Scientist: The target is the phage gp6-like head-tail connector protein from Sphingomonas.

Target sequence: MAAGDGTVLTLAAARAHLRVSASTPDEAIADVLLAAEERIESFLGRPLVGDAGWTDADAVPRLVAHCVKLALTDFYVNREAPELTDDQLRPMIGRHMVLSVG

Starting minibinder: SPAEFAAELEDFEDEEAAREFLRDYAEDFMEDLMADAPEESPEEREKAYRAQSSITGSIKRALRNKGFSEEEVEELIQDMRDHLRELYEERR

Co-folded model of the target and the binder:
Amino acid sequence: MAAGDGTVLTLAAARAHLRVSASTPDEAIADVLLAAEERIESFLGRPLVGDAGWTDADAVPRLVAHCVKLALTDFYVNREAPELTDDQLRPMIGRHMVLSVG
Amino acid sequence: SPAEFAAELEDFEDEEAAREFLRDYAEDFMEDLMADAPEESPEEREKAYRAQSSITGSIKRALRNKGFSEEEVEELIQDMRDHLRELYEERR
Repeated sequence: MAAGDGTVLTLAAARAHLRVSASTPDEAIADVLLAAEERIESFLGRPLVGDAGWTDADAVPRLVAHCVKLALTDFYVNREAPELTDDQLRPMIGRHMVLSVG
Repeated sequence: SPAEFAAELEDFEDEEAAREFLRDYAEDFMEDLMADAPEESPEEREKAYRAQSSITGSIKRALRNKGFSEEEVEELIQDMRDHLRELYEERR
């Protein structure tokens, strides 16, 4: 795993998705990528990759990975006022949510 | 900082490049949709498609940040949504 990679998307894939200039620092994108993955983990109630998540990035459902990209764009463009809602995510990936008992 | 990020968003040469990027984005979503929820429920696939088609705000802002006029942005977004609909109807 290279520095700045997320568990689902590489830093290179994140840069490609956002279409940022070559001069944009990796650190700026890496932080946003981690925030995007955490946003989707929070919605699902589970880690994306790991013991309680999917086995590896390839095992992650494609629409879940897609929603990470949606969150990435949202955080990058709207950083302090993200607009992506749970109601928008639910039709795409809600079937993967882990229900909390309590 | 937000100002620093905004200053570094330049990467489309012209409207054609942006249109091509958005078409690729729609195609990538459609591949993911059809691979991820194939036969379980046609209704659930349609809900996912409609949700994606309605999520345009951040893309519009990204395009405006890259210098496209409001009219150009609306055209680009409509072109993307039209392409997405065509892909969905072809594959549904």

Colleague: All structures and outcomes here are computed predictions, with no experimental confirmation.

Scientist: What does E10P+D11G do? In the binder's early loop, E10 grazes target S21 and D11 grazes target R19.

Colleague: Predicted affinity is about unchanged, so the start remains the incumbent. P10 rests against target V20, while G11 has no steady partner. Neither acidic side chain seems essential.

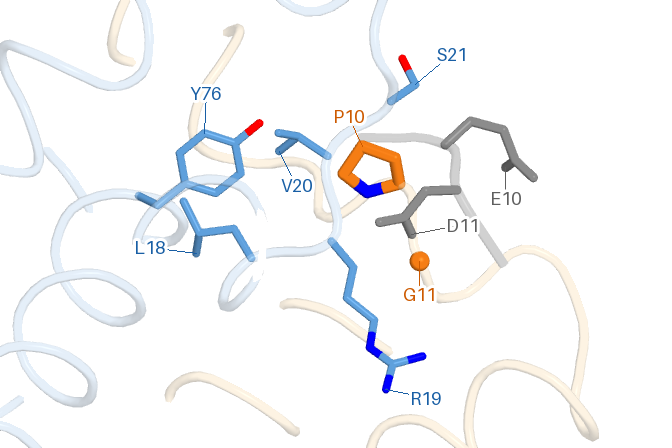
E10P+D11G near target L18, R19, V20, S21 and Y76, with old side chains gray, new ones orange and target residues blue. Throughout, dashed lines are the polar contacts of just the one model drawn; only those that persist from model to model count as bonds in the text.

Scientist: And D11Y+E31D? D11 skims target R19, and E31, in helix 1, skims target R62.

Colleague: This design ties with the incumbent in silico and is set aside. Neither new residue holds a contact, suggesting that those light touches contribute little.

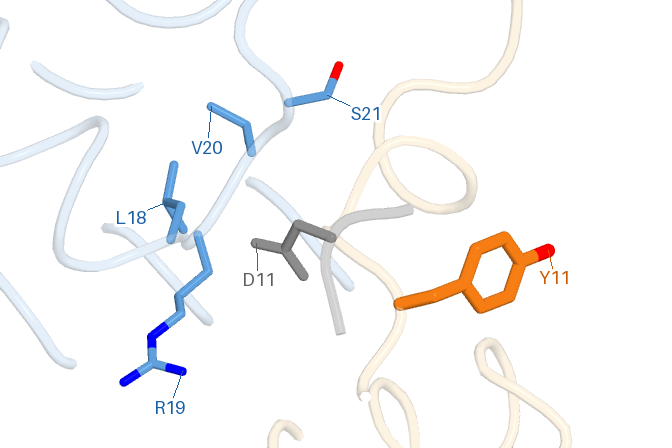
D11Y near target L18, R19, V20 and S21.

Scientist: How about F5W+D32H+A37Q+I55N? Loop residue F5 lies against target A28, Y76 and R79, and loop residue I55 against target L70 and Q88. In helix 1, D32 forms a salt bridge with target R62, while A37 has no partner.

Colleague: Predicted affinity decreases sharply. No reliable pose emerges, so contacts cannot explain it. Losing the acid beside target R62 could contribute, as could making position 55 polar.

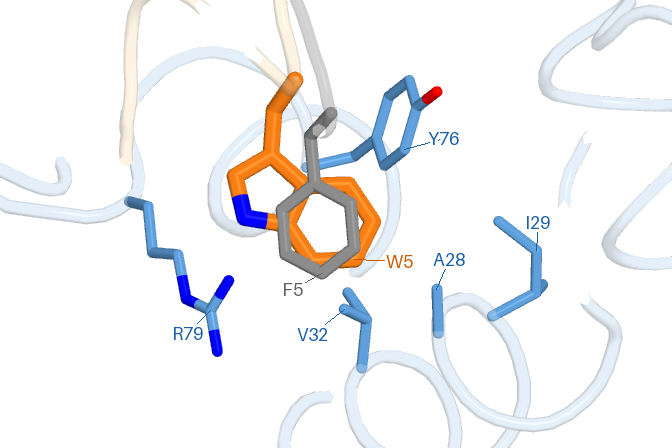
F5W near target A28, I29, V32, Y76 and R79.

Scientist: What about E8D+D11G? Loop residue E8 brushes target V20, S21, S23, T24 and Y76, and D11 brushes target R19.

Colleague: It is predicted to bind more tightly and becomes the incumbent. D8 nestles against target V20 and Y76, hydrogen bonds to T24 and Y76, and makes a backbone-to-backbone hydrogen bond with S21. G11 stays marginal. The shorter aspartate may position its carboxylate better, though E8D is never tested alone.

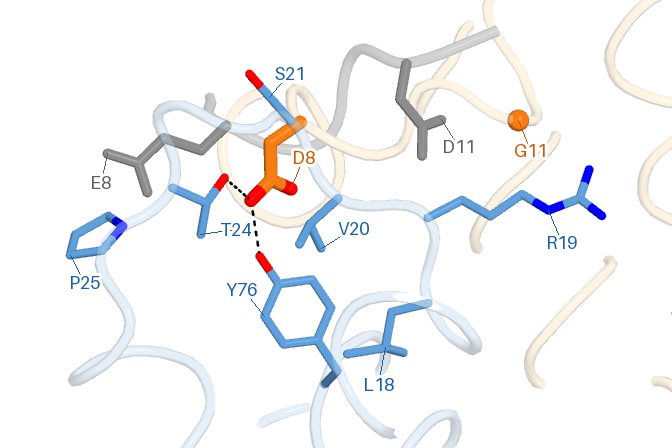
E8D+D11G near target R19, V20, S21, T24 and Y76.

Scientist: From there, what does Y25L+F29P+E40H+A62I do? In helix 1, Y25 meets target H17, and F29 meets target L63, H66 and M92. Loop residue E40 pairs with target R95, and A62 in helix 3 touches target V77.

Colleague: It underperforms badly in silico. L25 and H40 make only glancing contacts, P29 retains just target H66, and I62 still meets target V77. Proline probably disturbs the helix while aromatic packing and a salt bridge disappear, but these effects cannot be separated.

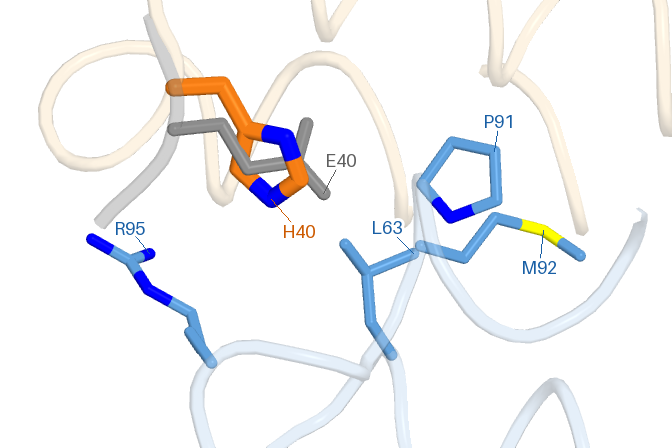
E40H near target L63, P91, M92 and R95, with the old binder laid onto the new pose.

Scientist: And L33Y+E39M+E44D+I55Q? L33 sits against target L63, and I55 against target Q88. Target R95 shares a backbone hydrogen bond with E39 in helix 1 and a salt bridge with E44 in helix 2.

Colleague: The design is predicted to bind far more weakly. Y33 hardly meets target L63, M39 and D44 disengage, and Q55 contacts target Q88 and M92. Tyrosine may fit poorly at this nonpolar spot, and the rearranged contacts around target R95 may add to the cost.

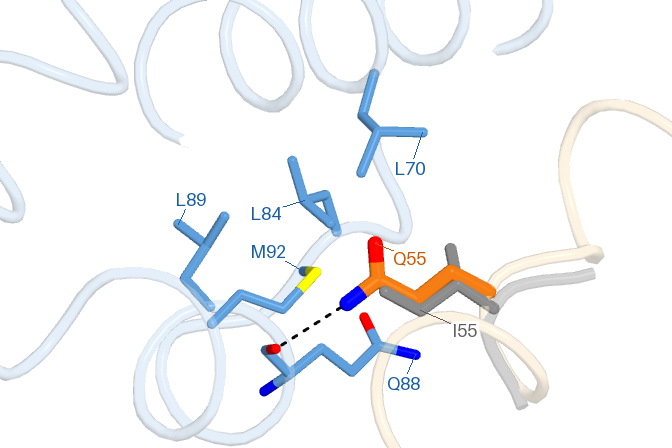
I55Q near target L70, L84, Q88, L89 and M92.

Scientist: What happens with L9V+E20D+D32L+I55F? Loop residue L9 touches target Y76, E20 in helix 1 grazes target R19, D32 bridges to target R62 and K69, and I55 meets target Q88.

Colleague: There is a large decrease in predicted affinity. V9 loses target Y76 and D20 has no partner. L32 lies against target R62, L63 and H66, and F55 against target L70 and L84. That nonpolar packing plausibly fails to repay the lost salt bridges and loop contact.

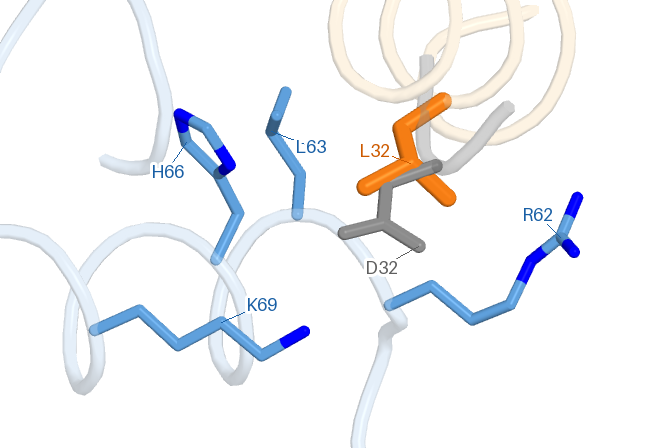
D32L near target R62, L63, H66 and K69.

Scientist: How does D32E+A48F fare? D32 has those same salt bridges, and A48 in helix 2 rests on target M92.

Colleague: In silico it falls far below the incumbent, with no trustworthy pose to inspect. Phenylalanine might crowd target M92, or the longer glutamate might misplace its charge.

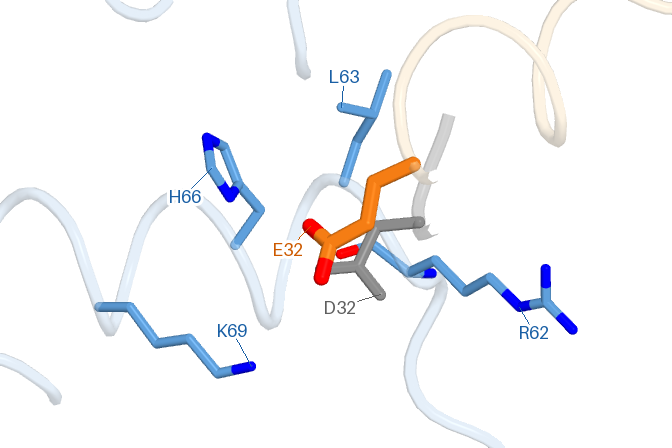
D32E near target R62, L63, H66 and K69.

Scientist: And A17E+D24Q+E40M+G57K? In helix 1, A17 has no partner and D24 pairs with target R19. E40 pairs with target R95, and G57 in helix 3 skims target E83.

Colleague: Predicted affinity increases, and all four mutations pass into the new incumbent. E17 forms a salt bridge with target R19 as Q24 lets go, and K57 forms one with target E83. M40 gives up its charge pairing but lies against target L63 as well as R95, perhaps extending the nonpolar interface. This design alone cannot apportion the gain.

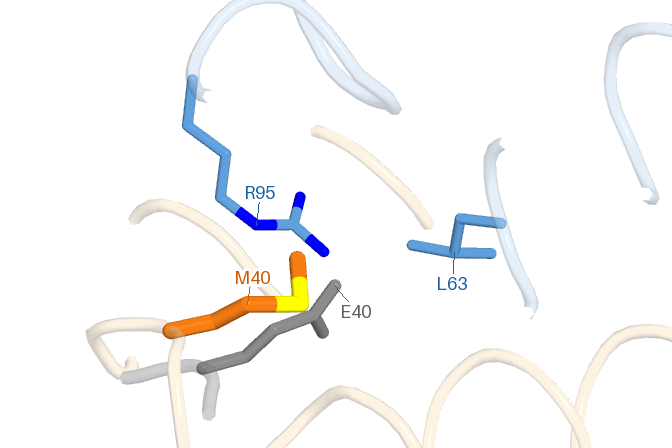
E40M near target L63 and R95.

Scientist: What about F21W+Y25M+Q52L+S58R? In helix 1, F21 leans on target R19, and Y25 on target H17 and H66. Q52 in helix 2 hydrogen bonds to target H66, and S58 in helix 3 to target N78.

Colleague: This one is predicted to bind more weakly. W21 keeps target R19, but M25 disengages. L52 shifts to target L70, and R58 to target D74, E83 and L84. The lost tyrosine packing and hydrogen bonds probably outweigh these contacts.

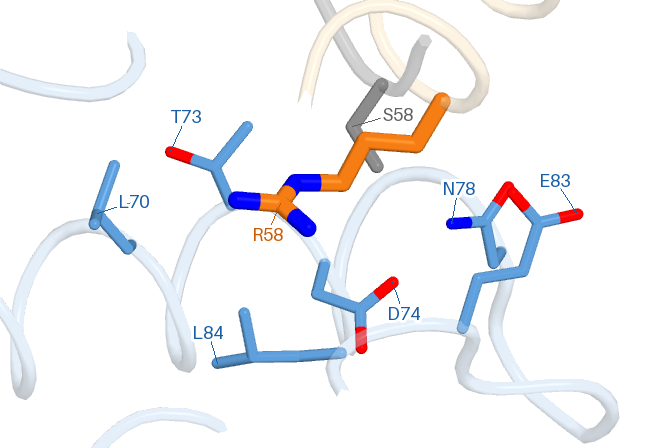
S58R near target L70, T73, D74, N78, E83 and L84.

Scientist: What does G11N+L33V+D36R+A48L do? G11 brushes target R19, L33 meets target L63, and A48 meets target M92. D36 hydrogen bonds to the backbone of target R62 and L63 and pairs with target R95.

Colleague: Predicted affinity drops steeply, and the binder cannot be placed with confidence. Arginine at 36 could both forfeit the backbone bonds and repel target R95, although the size changes at 33 and 48 are also suspects.

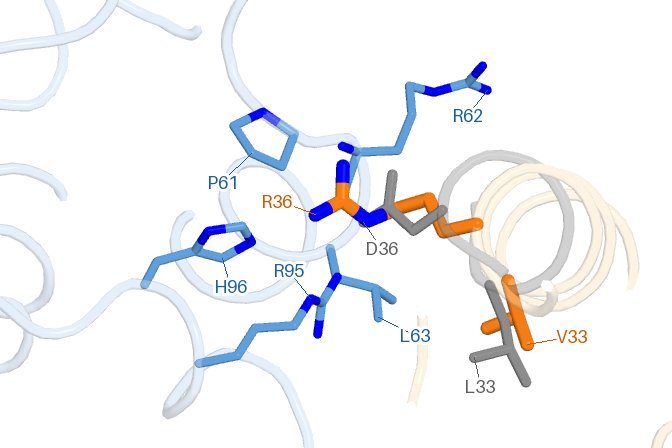
D36R+L33V near target P61, R62, L63, R95 and H96, with the variant laid onto the earlier design's pose.

Scientist: And E17A+K57G? These restore the starting residues where the incumbent has salt bridges to target R19 and E83.

Colleague: Predicted affinity holds about level, and the incumbent stays. Both bridges vanish, leaving A17 unengaged and G57 just within reach of target E83. The earlier gain therefore seems to come from D24Q, E40M or both. Salt bridges can add little when water competes for the charges.

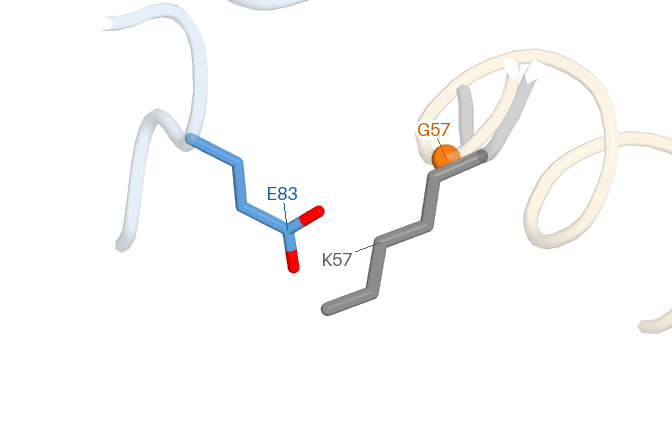
K57G near target E83.

Scientist: How about D28E+P42E+K57E+K66R? D28 in helix 1 and P42 in helix 2 lack steady partners. K57 pairs with target E83, and K66 in helix 3 hydrogen bonds to the backbone of target R19.

Colleague: It roughly matches the incumbent in silico and is not kept. R66 bonds to the backbone of target L18 and R19, E28 grazes target K69, and E42 stays free. E57 only skims target E83, so even charge reversal appears tolerable there.

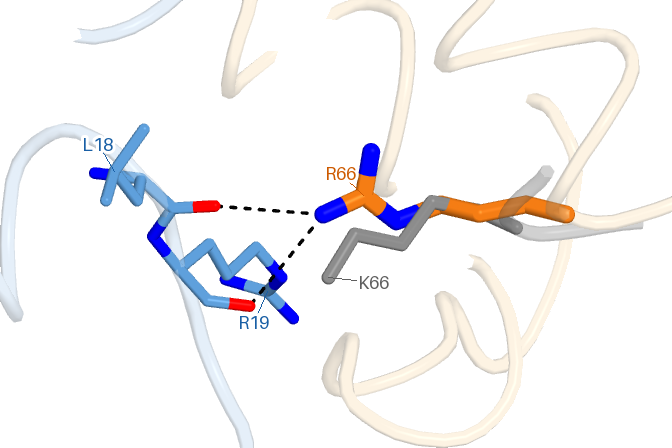
K66R near target L18 and R19.

Scientist: What happens with G11L+L33I+E39D+Q52R? G11 and E39 lightly touch target R19 and R95, respectively. L33 meets target L63, while Q52 bonds to target H66 and rests on target M92.

Colleague: Much weaker binding is predicted. L11 settles against target R19, but binder F12 and E17 lose their hold on it. I33 scarcely reaches target L63, D39 remains marginal, and R52 has no steady contact. Disruption at 33 and 52 is a plausible cause, though neither is isolated.

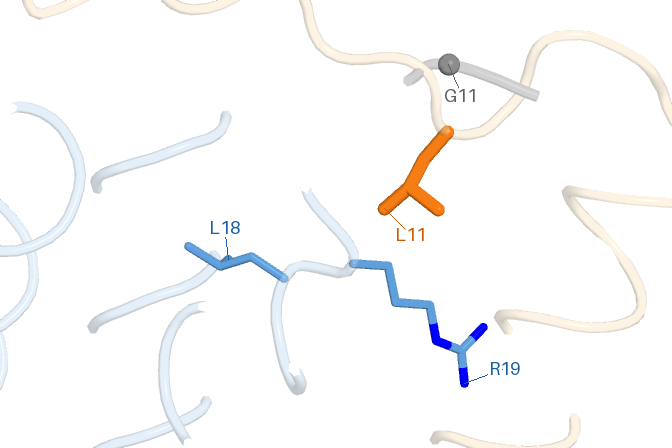
G11L near target L18 and R19, with the old binder laid onto the new pose.

Scientist: And E17R+A35V? E17 pairs with target R19, and A35 in helix 1 touches target R62.

Colleague: There is no real change in predicted affinity, so the incumbent stands. V35 keeps the contact with target R62, apparently having room for its extra bulk. R17 disengages, again suggesting that its predecessor's salt bridge is dispensable.

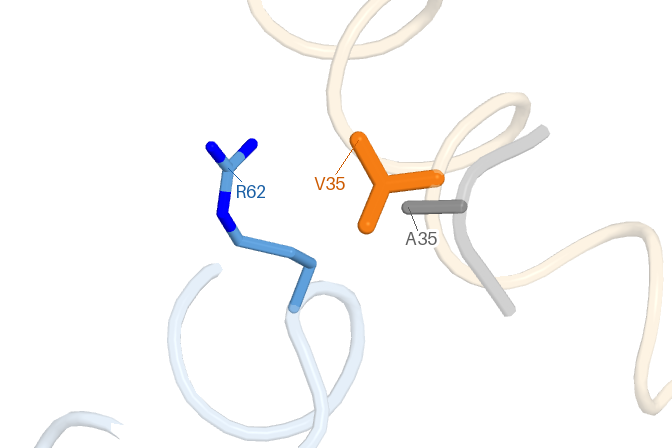
A35V near target R62.

Scientist: What about D8G+A48M? In this incumbent, D8 only brushes target V20 and S21, while A48 rests on target M92.

Colleague: The design underperforms by a wide margin in silico. G8 makes a backbone hydrogen bond with target Y76, and M48 reaches target L63 and M92, but binder A51 loses its contact with M92. Methionine may wedge the surfaces apart, or glycine may loosen the loop.

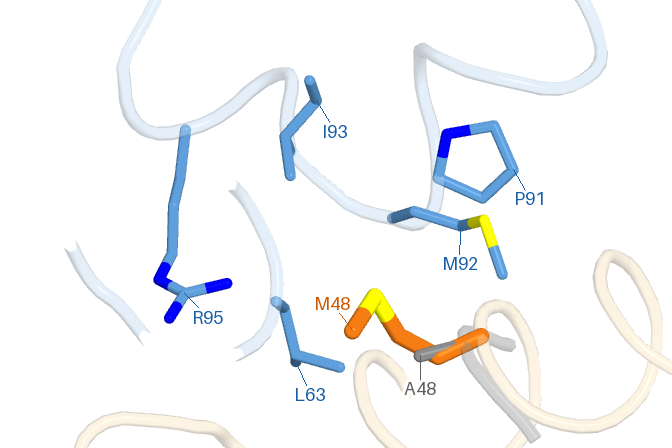
A48M near target L63, P91, M92, I93 and R95.

Scientist: Which design is best overall?

Colleague: The incumbent carrying E8D+D11G+A17E+D24Q+E40M+G57K, which is predicted to bind far more tightly than the start and has a confidently modelled interface.

Its sequence: SPAEFAADLEGFEDEEEAREFLRQYAEDFMEDLMADAPEMSPEEREKAYRAQSSITKSIKRALRNKGFSEEEVEELIQDMRDHLRELYEERR

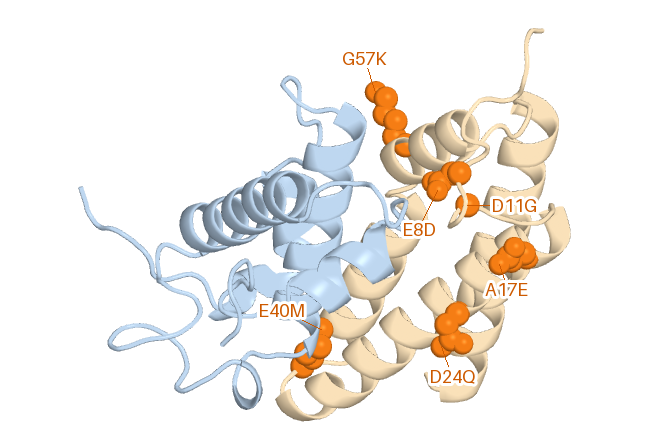
The whole final complex, with the target pale blue, the binder pale orange and side chains that differ from the start as orange spheres.

Scientist: What does this target want from a binder?

Colleague: The predictions favor close nonpolar packing around target L63, H66 and M92, bordered by acids. On the binder, that means aromatic Y25 and F29, leucine at 33, and small alanines at 48 and 51. Aspartate at 32 pairs with target R62, while aspartate at 36 engages target R95 and the backbone of R62 and L63. Binder Q52 and S58 supply hydrogen bonds to target H66 and N78, and nonpolar I55 covers target L70 and Q88.

They also favor D8 with G11 and Q24 with M40, although the hydrogen bonds of D8 do not persist in the best design. The charges at binder positions 17 and 57 look optional.

The predictions argue against enlarging binder A48, replacing L33, D32, D36, Q52 or I55, losing the ring at 25, or putting proline in helix 1. Every design with one of these changes underperforms in silico, but each carries other mutations too, so the blame on any single position remains an inference.